The starting design is a 63-residue minibinder whose three helices and adjoining loops lie against a death domain-containing protein from Hypocreomycetidae.

Target sequence: MPPLPVNMREAAQAFSRILTDTNIEHAFIGGFALNLLGSNRETLDIDVEVAMDDANPNELRPHLVQLLREADQRFIISDLKLFFVPKNDQWELRVPIETLVRGMLGLPRRFSILRPGDGSIPILHPGVLILTKMKRSCQYIGSTRPQSVVKFNSDVRDIVYLLHWLQDHGKKIDFISYDAASPERLYEAVRQMRAHWAYRDDSTTVQMLDDVLEKSDKATIMSN

Starting binder: MRELTEEEKERSKRGLPLLNKIFDGVPTDDYTKEDWDLVFTHAAVLIRYQGISPRFILNFIFP

Structure prediction before any mutation:
């Protein structure tokens, strides 16, 4: 398994320390969170969900950027994007960081946290993280757009990795901790993904999913 | 980068729940032309002011 690049781990640790020291709740998500769980998927950027009292995107970004830059000069804004650049002006090693507001864009409204490895980097717990992937992937079922097909296949690989992780750790998909704005749409996303695998005769994936669903959640998904 | 007008800020606030419904997978068959204009106004704000990838947002709008 290729190791997580040192610059990406360093960026996440610096980011998380600054936010922790200033009492800003956050959780890493996306492919980077998968890498911290041991996935060898290629990851080019860091996605992080950040809690804000006021969910005005126009006000979140300037305050966060100012906080990061005052604490650590390696955080840089270029073309409106946040980067972490290792010391000695190594721009080619820059780490893009995408900050997302908690509860926006269909993201969980509550943080359920796991701290893999040495505990320095908080991620969304896999039981919640898998739902973020299913919400996105279900919208690409049947798409013929090349970019959507690539993204769908990547999401499915991540979901299968997380199904194995949940099974191996005796954990379940956690709809309650996701605290979705529209819980019925979250169940529908999972129902659509289950139907997709069933239609393709992928009984192994269907069984893995069923094994990590709570009985009440499975009952909800199987009802009309 | 210019500051948003008060009208643009207000329209972006109105577009936020419409874009969130797209991310939640709610059907948009009933979105009017004005609804789509509000969605794209908010999406532009996220791209310009939050640095969110245009590809990330547009792939949800045009799956």
């Amino acid at each position: 398994m290729p190791p997580l690049p040192v610059n990406m781990r360093e960026a996440a640790q610096a980011f998380s320390r600054i936010l922790t020291d200033t009492n800003i709740e956050h959780a890493f998500i996306g492919g980077f969170a998968l890498n911290l769980l041991g996935s060898n998927r290629e990851t080019l950027d860091i996605d992080v969900e950040v809690a804000m009292d006021d969910a005005n995107p126009n006000e979140l970004r300037p305050h966060l950027v100012q906080l990061l830059r005052e604490a650590d000069q390696r955080f840089i804004i270029s073309d409106l994007k946040l980067f972490f650049v290792p010391k000695n002006d190594q721009w080619e090693l820059r780490v893009p960081i995408e900050t997302l507001v908690r509860g926006m864009l269909g993201l969980p409204r509550r943080f359920s946290i796991l701290r893999p490895g040495d505990g320095s980097i908080p991620i969304l717990h896999p039981g919640v993280l898998i739902l973020t992937k299913m919400k996105r992937s279900c919208q690409y079922i049947g798409s013929t757009r090349p970019q959507s097909v690539v993204k769908f296949n990547s999401d499915v690989r991540d979901i299968v990795y997380l199904l194995h992780w949940l099974q191996d750790h005796g954990k379940k998909i956690d709809f309650i901790s996701y605290d979705a704005a529209s819980p019925e749409r979250l169940y529908e996303a999972v129902r659509q993904m289950r139907a997709h695998w069933a239609y393709r005769d992928d009984s192994t994936t269907v069984q893995m999913l069923d094994d990590v669903l709570e009985k009440s959640d499975k009952a909800t998904i199987m009802s009309n | 980068m210019r500051e948003l007008t008060e009208e643009e800020k207000e329209r972006s606030k109105r577009g936020l729940p419409l874009l969130n419904k797209i991310f939640d997978g709610v059907p948009t068959d009933d979105y009017t032309k004005e609804d789509w204009d509000l969605v794209f106004t908010h999406a532009a704000v996220l791209i310009r002011y939050q640095g969110i990838s245009p590809r990330f947002i547009l792939n949800f709008i045009f799956p």

All structures and outcomes here are computed predictions, with nothing measured in a laboratory.

Binder L19, F23 and L46, from the first two helices, gather around L105 in a target loop. Binder D24 forms a salt bridge with target K135, and the loop that follows meets target R185. Further along, binder Q50 and S53 make hydrogen bonds, while the third helix and tail rest against target R136, Q139, Y140 and R145. Each variant is compared with the parent sequence, meaning the best design up to that point.

## N59R

Binder N59, in the third helix, rests against target Y140. With arginine there, predicted binding is essentially unchanged, and the substitution is not kept. The Y140 contact is lost and the new positive charge lies near target K151, so arginine appears to find no useful partner.

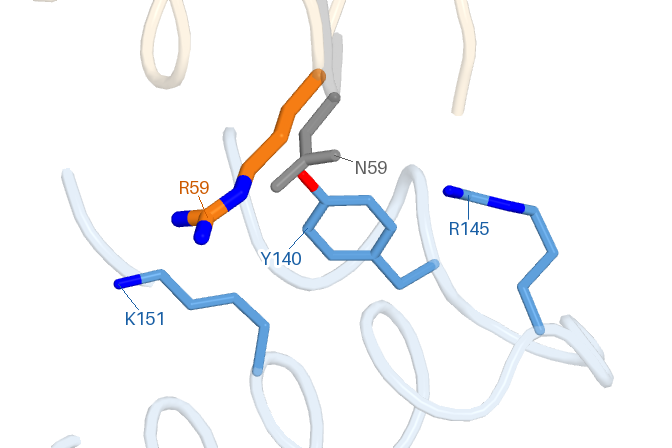
N59R beside target Y140, R145 and K151, with the old side chain gray, the new one orange and target residues blue. Each close-up shows one of several predicted models, with close polar atoms joined by dashes; the text counts only contacts that most of the models share.

## N20Y

In the first helix, binder N20 hydrogen-bonds to the backbone of target L105. Tyrosine is predicted to be harmful, and N20 stays. The variant cannot be placed confidently on the target; possibly the bulky ring cannot reproduce a bond made by a short amide.

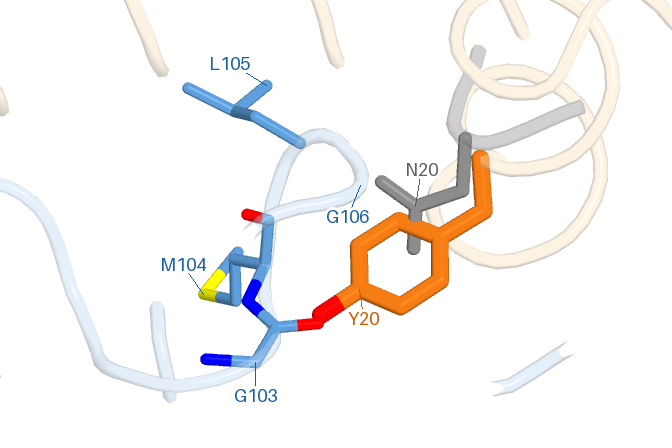
N20Y with target G103, M104, L105 and G106.

## P27D

Binder P27, in the loop after the first helix, only grazes target R185. Predicted affinity decreases with aspartate, so proline is retained. No reliable pose emerges to explain this, although proline's rigidity may be worth more than a negative charge near the arginine.

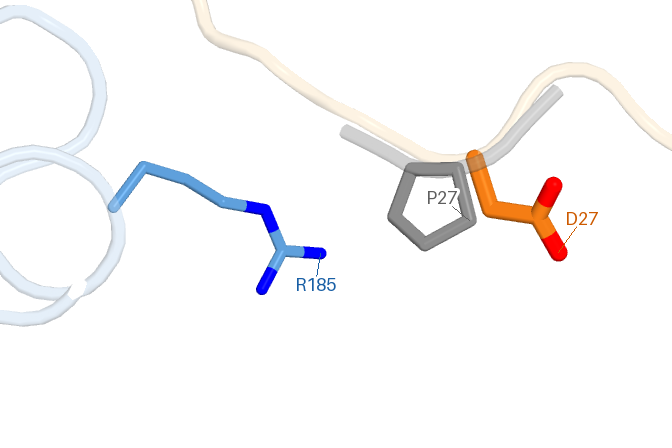
P27D with target R185.

## S53G

Binder S53, just before the third helix, hydrogen-bonds through its backbone to target E98. Glycine is predicted to be harmless but is not adopted. It only brushes target K81 and E98, while binder S12 and V45 gain contacts with target N58 that may offset the lost bond.

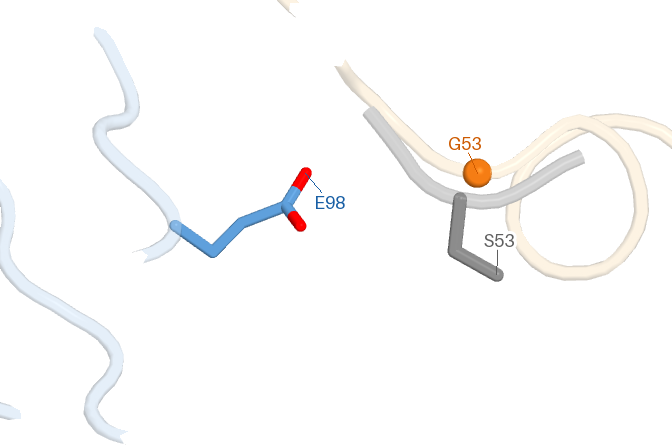
S53G next to target E98.

## F56R

Binder F56, in the third helix, makes only glancing contact with target L105 and R136. Predicted affinity increases with arginine, and this variant becomes the parent sequence. R56 forms salt bridges with target D47 and E98 and lies against L100. Pairing with these acidic strand residues probably outweighs both the nearby positive charge of target R136 and the lost contact between binder L19 and target L105.

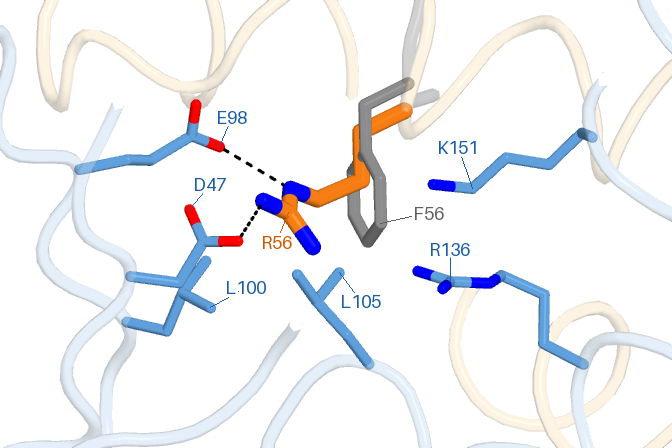
F56R among target D47, E98, L100 and R136.

## V26Q

Binder loop residue V26 leans on target R185. Glutamine leaves predicted binding about the same, and valine stays. The new side chain rests on the same arginine, suggesting that this contact does not require a hydrophobic residue.

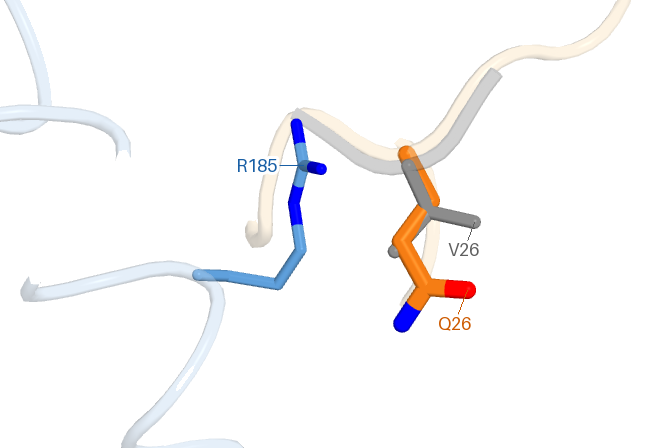
V26Q beside target R185.

## R56W

Tryptophan replaces binder R56, which pairs with target D47 and E98 and touches L100. Predicted binding is reduced, so arginine remains. W56 keeps the L100 contact but loses the salt bridges. With both phenylalanine and tryptophan falling short of arginine, charge seems to matter more here than bulk.

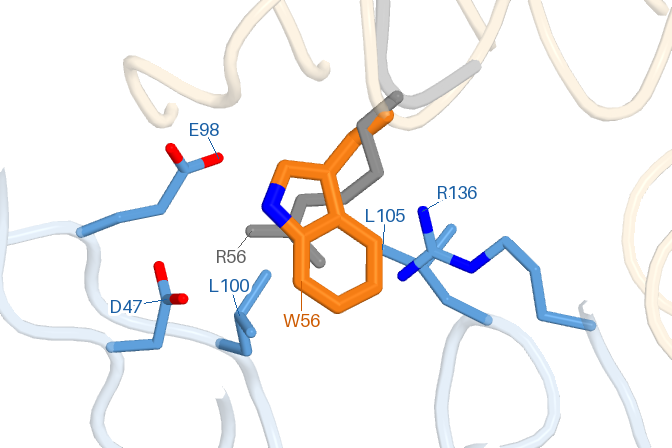
R56W among target D47, E98, L100 and R136.

## K9N+I52H

Binder K9, in the first helix, skims target N58, and loop residue I52 skims target E98, T99 and L100. Together the substitutions are predicted to diminish binding, and neither is kept. N9 hydrogen-bonds to target N58 and H52 settles against target L100, but binder D24 and V26 lose contacts with target R185. Those losses may outweigh the local gains, though neither substitution can be singled out.

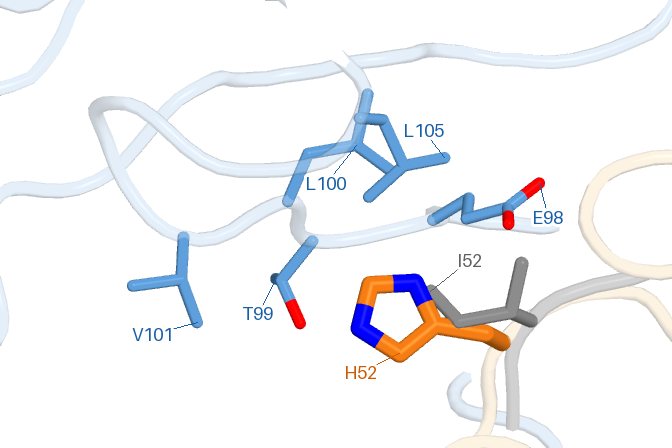
I52H with target E98, T99 and L100.

## Q50H+R56N

Binder Q50, in the second helix, hydrogen-bonds with target P57 and R61, while binder R56 pairs with target D47 and E98. Predicted affinity decreases, and the parent sequence stands. H50 preserves the bonds to both partners, whereas N56 offers only a hydrogen bond to target E98. The missing salt bridges are a plausible cause, consistent with R56W, but histidine may also contribute.

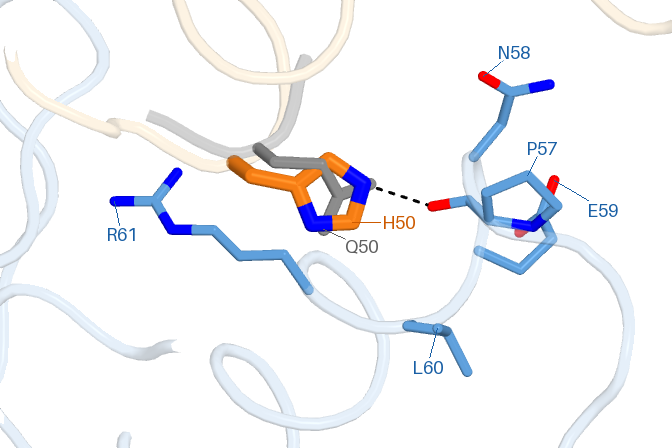
Q50H along target P57 to R61.

## F23W

Binder F23, in the first helix, sits against target L105. Tryptophan is predicted to be very harmful and is discarded. It touches target L105 and G106, but elsewhere binder V26, F60 and F62 lose contacts with target R185, R136 and R145, respectively. The larger ring may shift the way the whole binder sits.

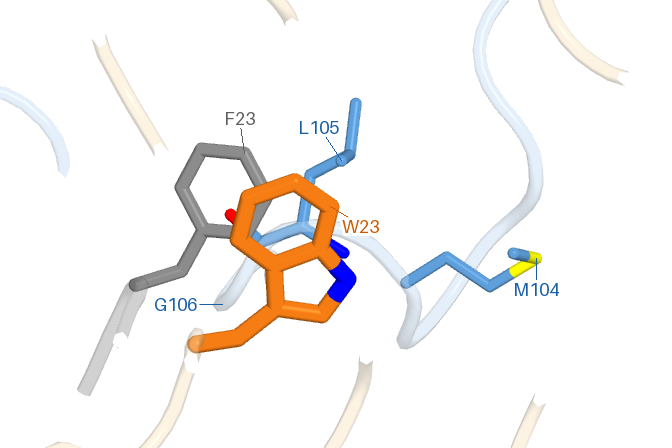
F23W beside target M104, L105 and G106.

## F23Q+D24I

Binder F23 contacts target L105, and its neighbor D24 pairs with target K135 and also touches R185. Predicted binding is sharply reduced, so both original residues stay. The modelled placement is too uncertain for contacts to be read. Removing a hydrophobic contact and a salt bridge together is probably costly, but their shares cannot be separated.

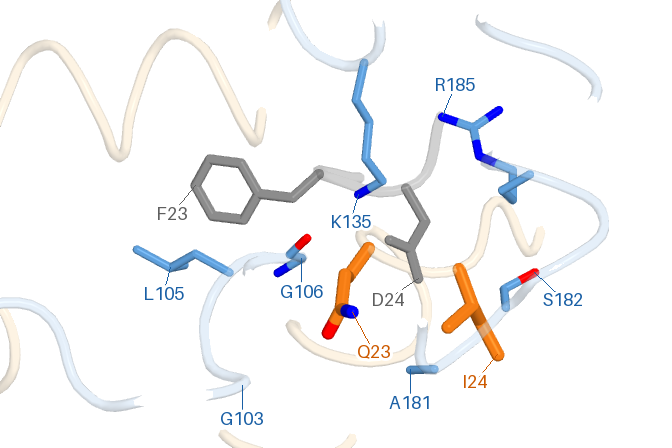
F23Q+D24I with target L105, G106, K135 and R185.

## N59M+F60W

In the third helix, binder N59 touches target Y140, and binder F60 lies against target R136 and Q139. The pair is predicted to boost binding, and both substitutions enter the parent sequence. M59 spreads across target Y140, Q147 and K151 and bonds to Y140 through its backbone, while W60 extends its contacts to target K135. Broader packing is a likely reason, although the credit cannot be divided.

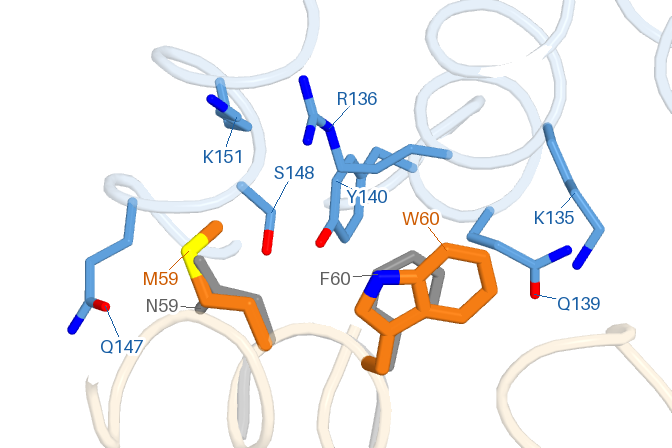
N59M+F60W among target K135, R136, Q139, Y140, Q147 and K151.

## G51D

Binder G51, in the loop after the second helix, scarcely reaches target R61, L80 and E98. Aspartate is predicted to be neutral and is not carried forward. It forms a salt bridge with target R61 and touches K81, but binder Q50 loses its backbone bond to that arginine. One interaction may simply replace another.

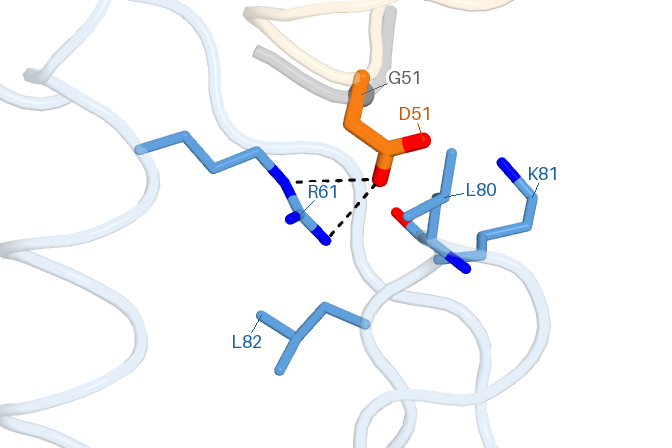
G51D near target R61, L80 and K81.

## F62E

In the binder's tail, F62 hydrogen-bonds through its backbone to target R145. With glutamate, predicted affinity decreases steeply, and phenylalanine is retained. Despite its complementary charge, E62 hardly meets target R145, and binder M59, W60 and P63 each lose a contact. The aromatic side chain may help position this end of the binder.

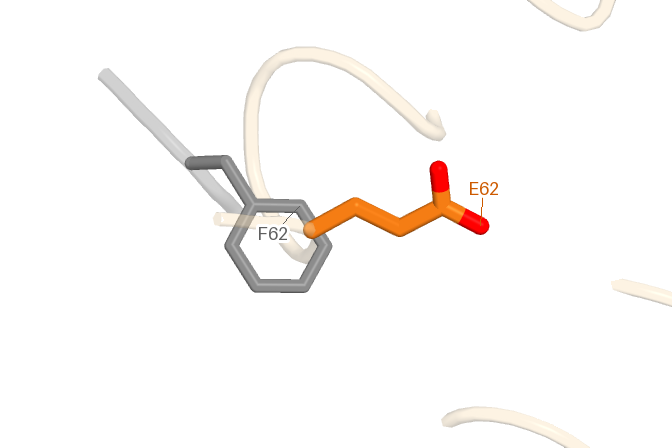
F62E, with the old binder laid onto the new pose and no target residue near enough to draw.

## G25N+P54S

The backbone of binder loop residue G25 bonds to target R185, while binder P54, in the third helix, has no steady target contact. Predicted binding is effectively unchanged, and neither substitution is kept. N25 hydrogen-bonds to target Q139 and the backbone of K135, and S54 finds no lasting partner. Binder D24 loses its salt bridge, which may cancel the gains.

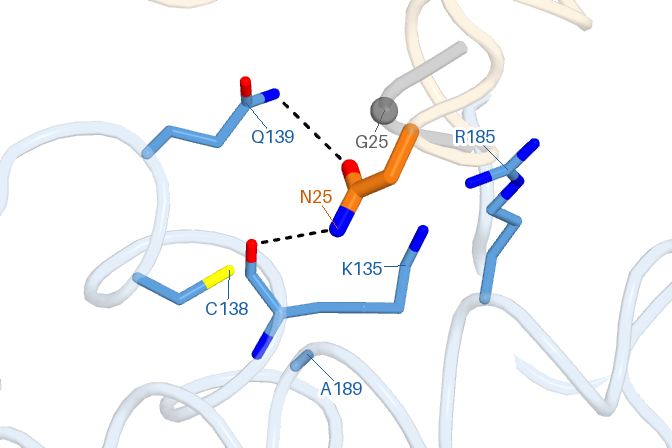
G25N with target K135, Q139 and R185.

## S53T+F62A

Binder S53 hydrogen-bonds to target E98, as the backbone of binder F62 does to target R145. This combination is predicted to diminish binding greatly and is set aside. T53 bonds to target K81 and E98, and A62 keeps the backbone bond, so the contacts do not explain the drop. Given F62E, the missing ring is a reasonable suspect, but threonine is not tested alone.

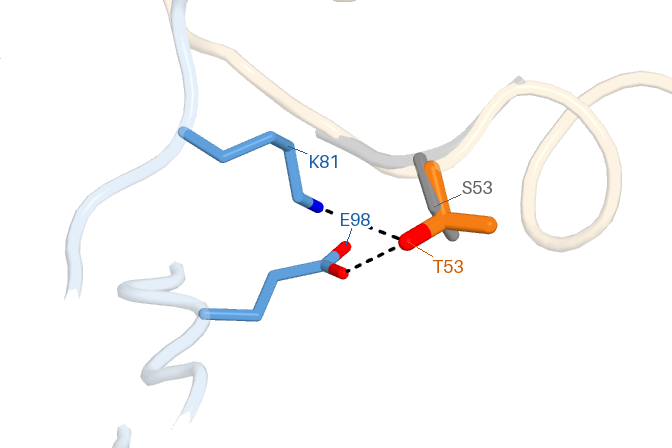
S53T beside target K81 and E98.

## W60Q

Binder W60 lies across target K135, R136 and Q139. Predicted binding is improved by glutamine, which joins the parent sequence. Q60 trades that packing for a hydrogen bond to target Y140, and binder L19 and N20 regain contacts with target L105, although binder M59 loses its backbone bond. A smaller, polar side chain may suit this largely polar surface and let the first helix settle against the target loop.

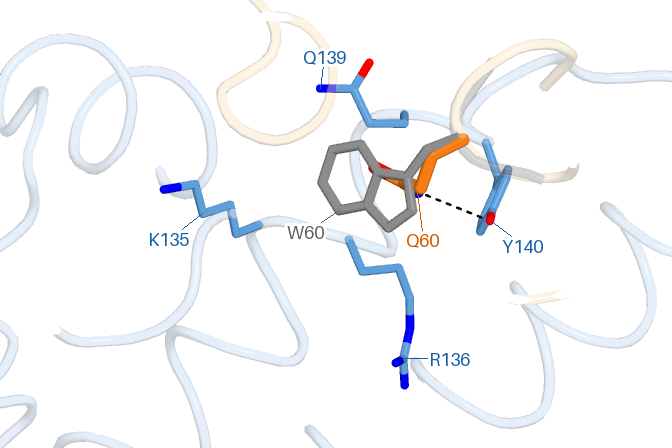
W60Q among target K135, R136, Q139 and Y140.

## K13R

Binder K13, in the first helix, lightly touches target N56 and N58. Arginine makes no appreciable difference to predicted affinity, so lysine stays. R13 merely brushes target P57 and N58, as might be expected for a conservative substitution at the rim of an interface.

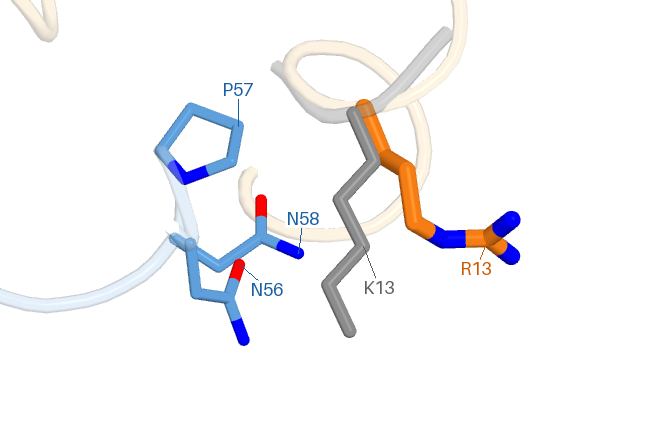
K13R near target N56, P57 and N58.

## What the predictions favor

The best design overall carries F56R+N59M+F60Q relative to the start. Its predicted binding is greatly improved, and its interface is modelled with confidence.

Final binder: MRELTEEEKERSKRGLPLLNKIFDGVPTDDYTKEDWDLVFTHAAVLIRYQGISPRRILMQIFP

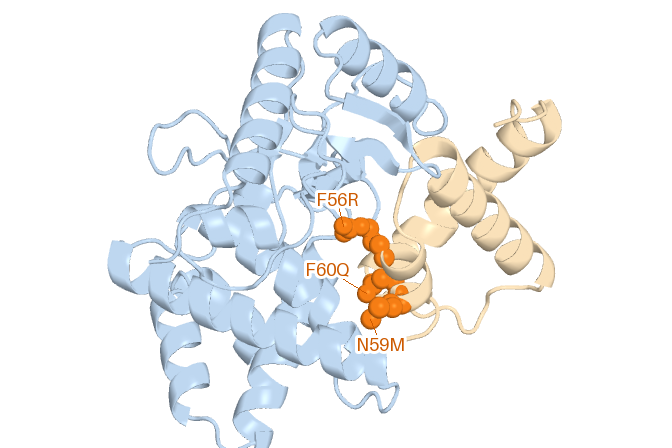
The final complex, with the target pale blue, the binder pale orange and side chains that differ from the start as orange spheres.

The predictions favor a binder that surrounds target L105 with hydrophobic side chains, here L19, F23, L46 and I57, and bonds to its backbone with a short amide at position 20. Around that center, binder D24 pairs with target K135, and binder Q50 bonds with target P57 and R61. On the third helix, they favor arginine at 56 to meet target D47 and E98, and glutamine over tryptophan at 60 to bond with target Y140. Methionine at 59 supplies flexible packing beside it, though its benefit is never isolated. Phenylalanine at 62 and proline at 27 appear worth keeping despite little direct side-chain contact.

The predictions argue against larger aromatic rings at binder positions 20 and 23, uncharged residues at 56, and acidic residues at 27 or 62. Positions 13, 26 and 51 tolerate the substitutions tried without gaining from them, and a new hydrogen bond or salt bridge seems to offer little when it displaces an existing one.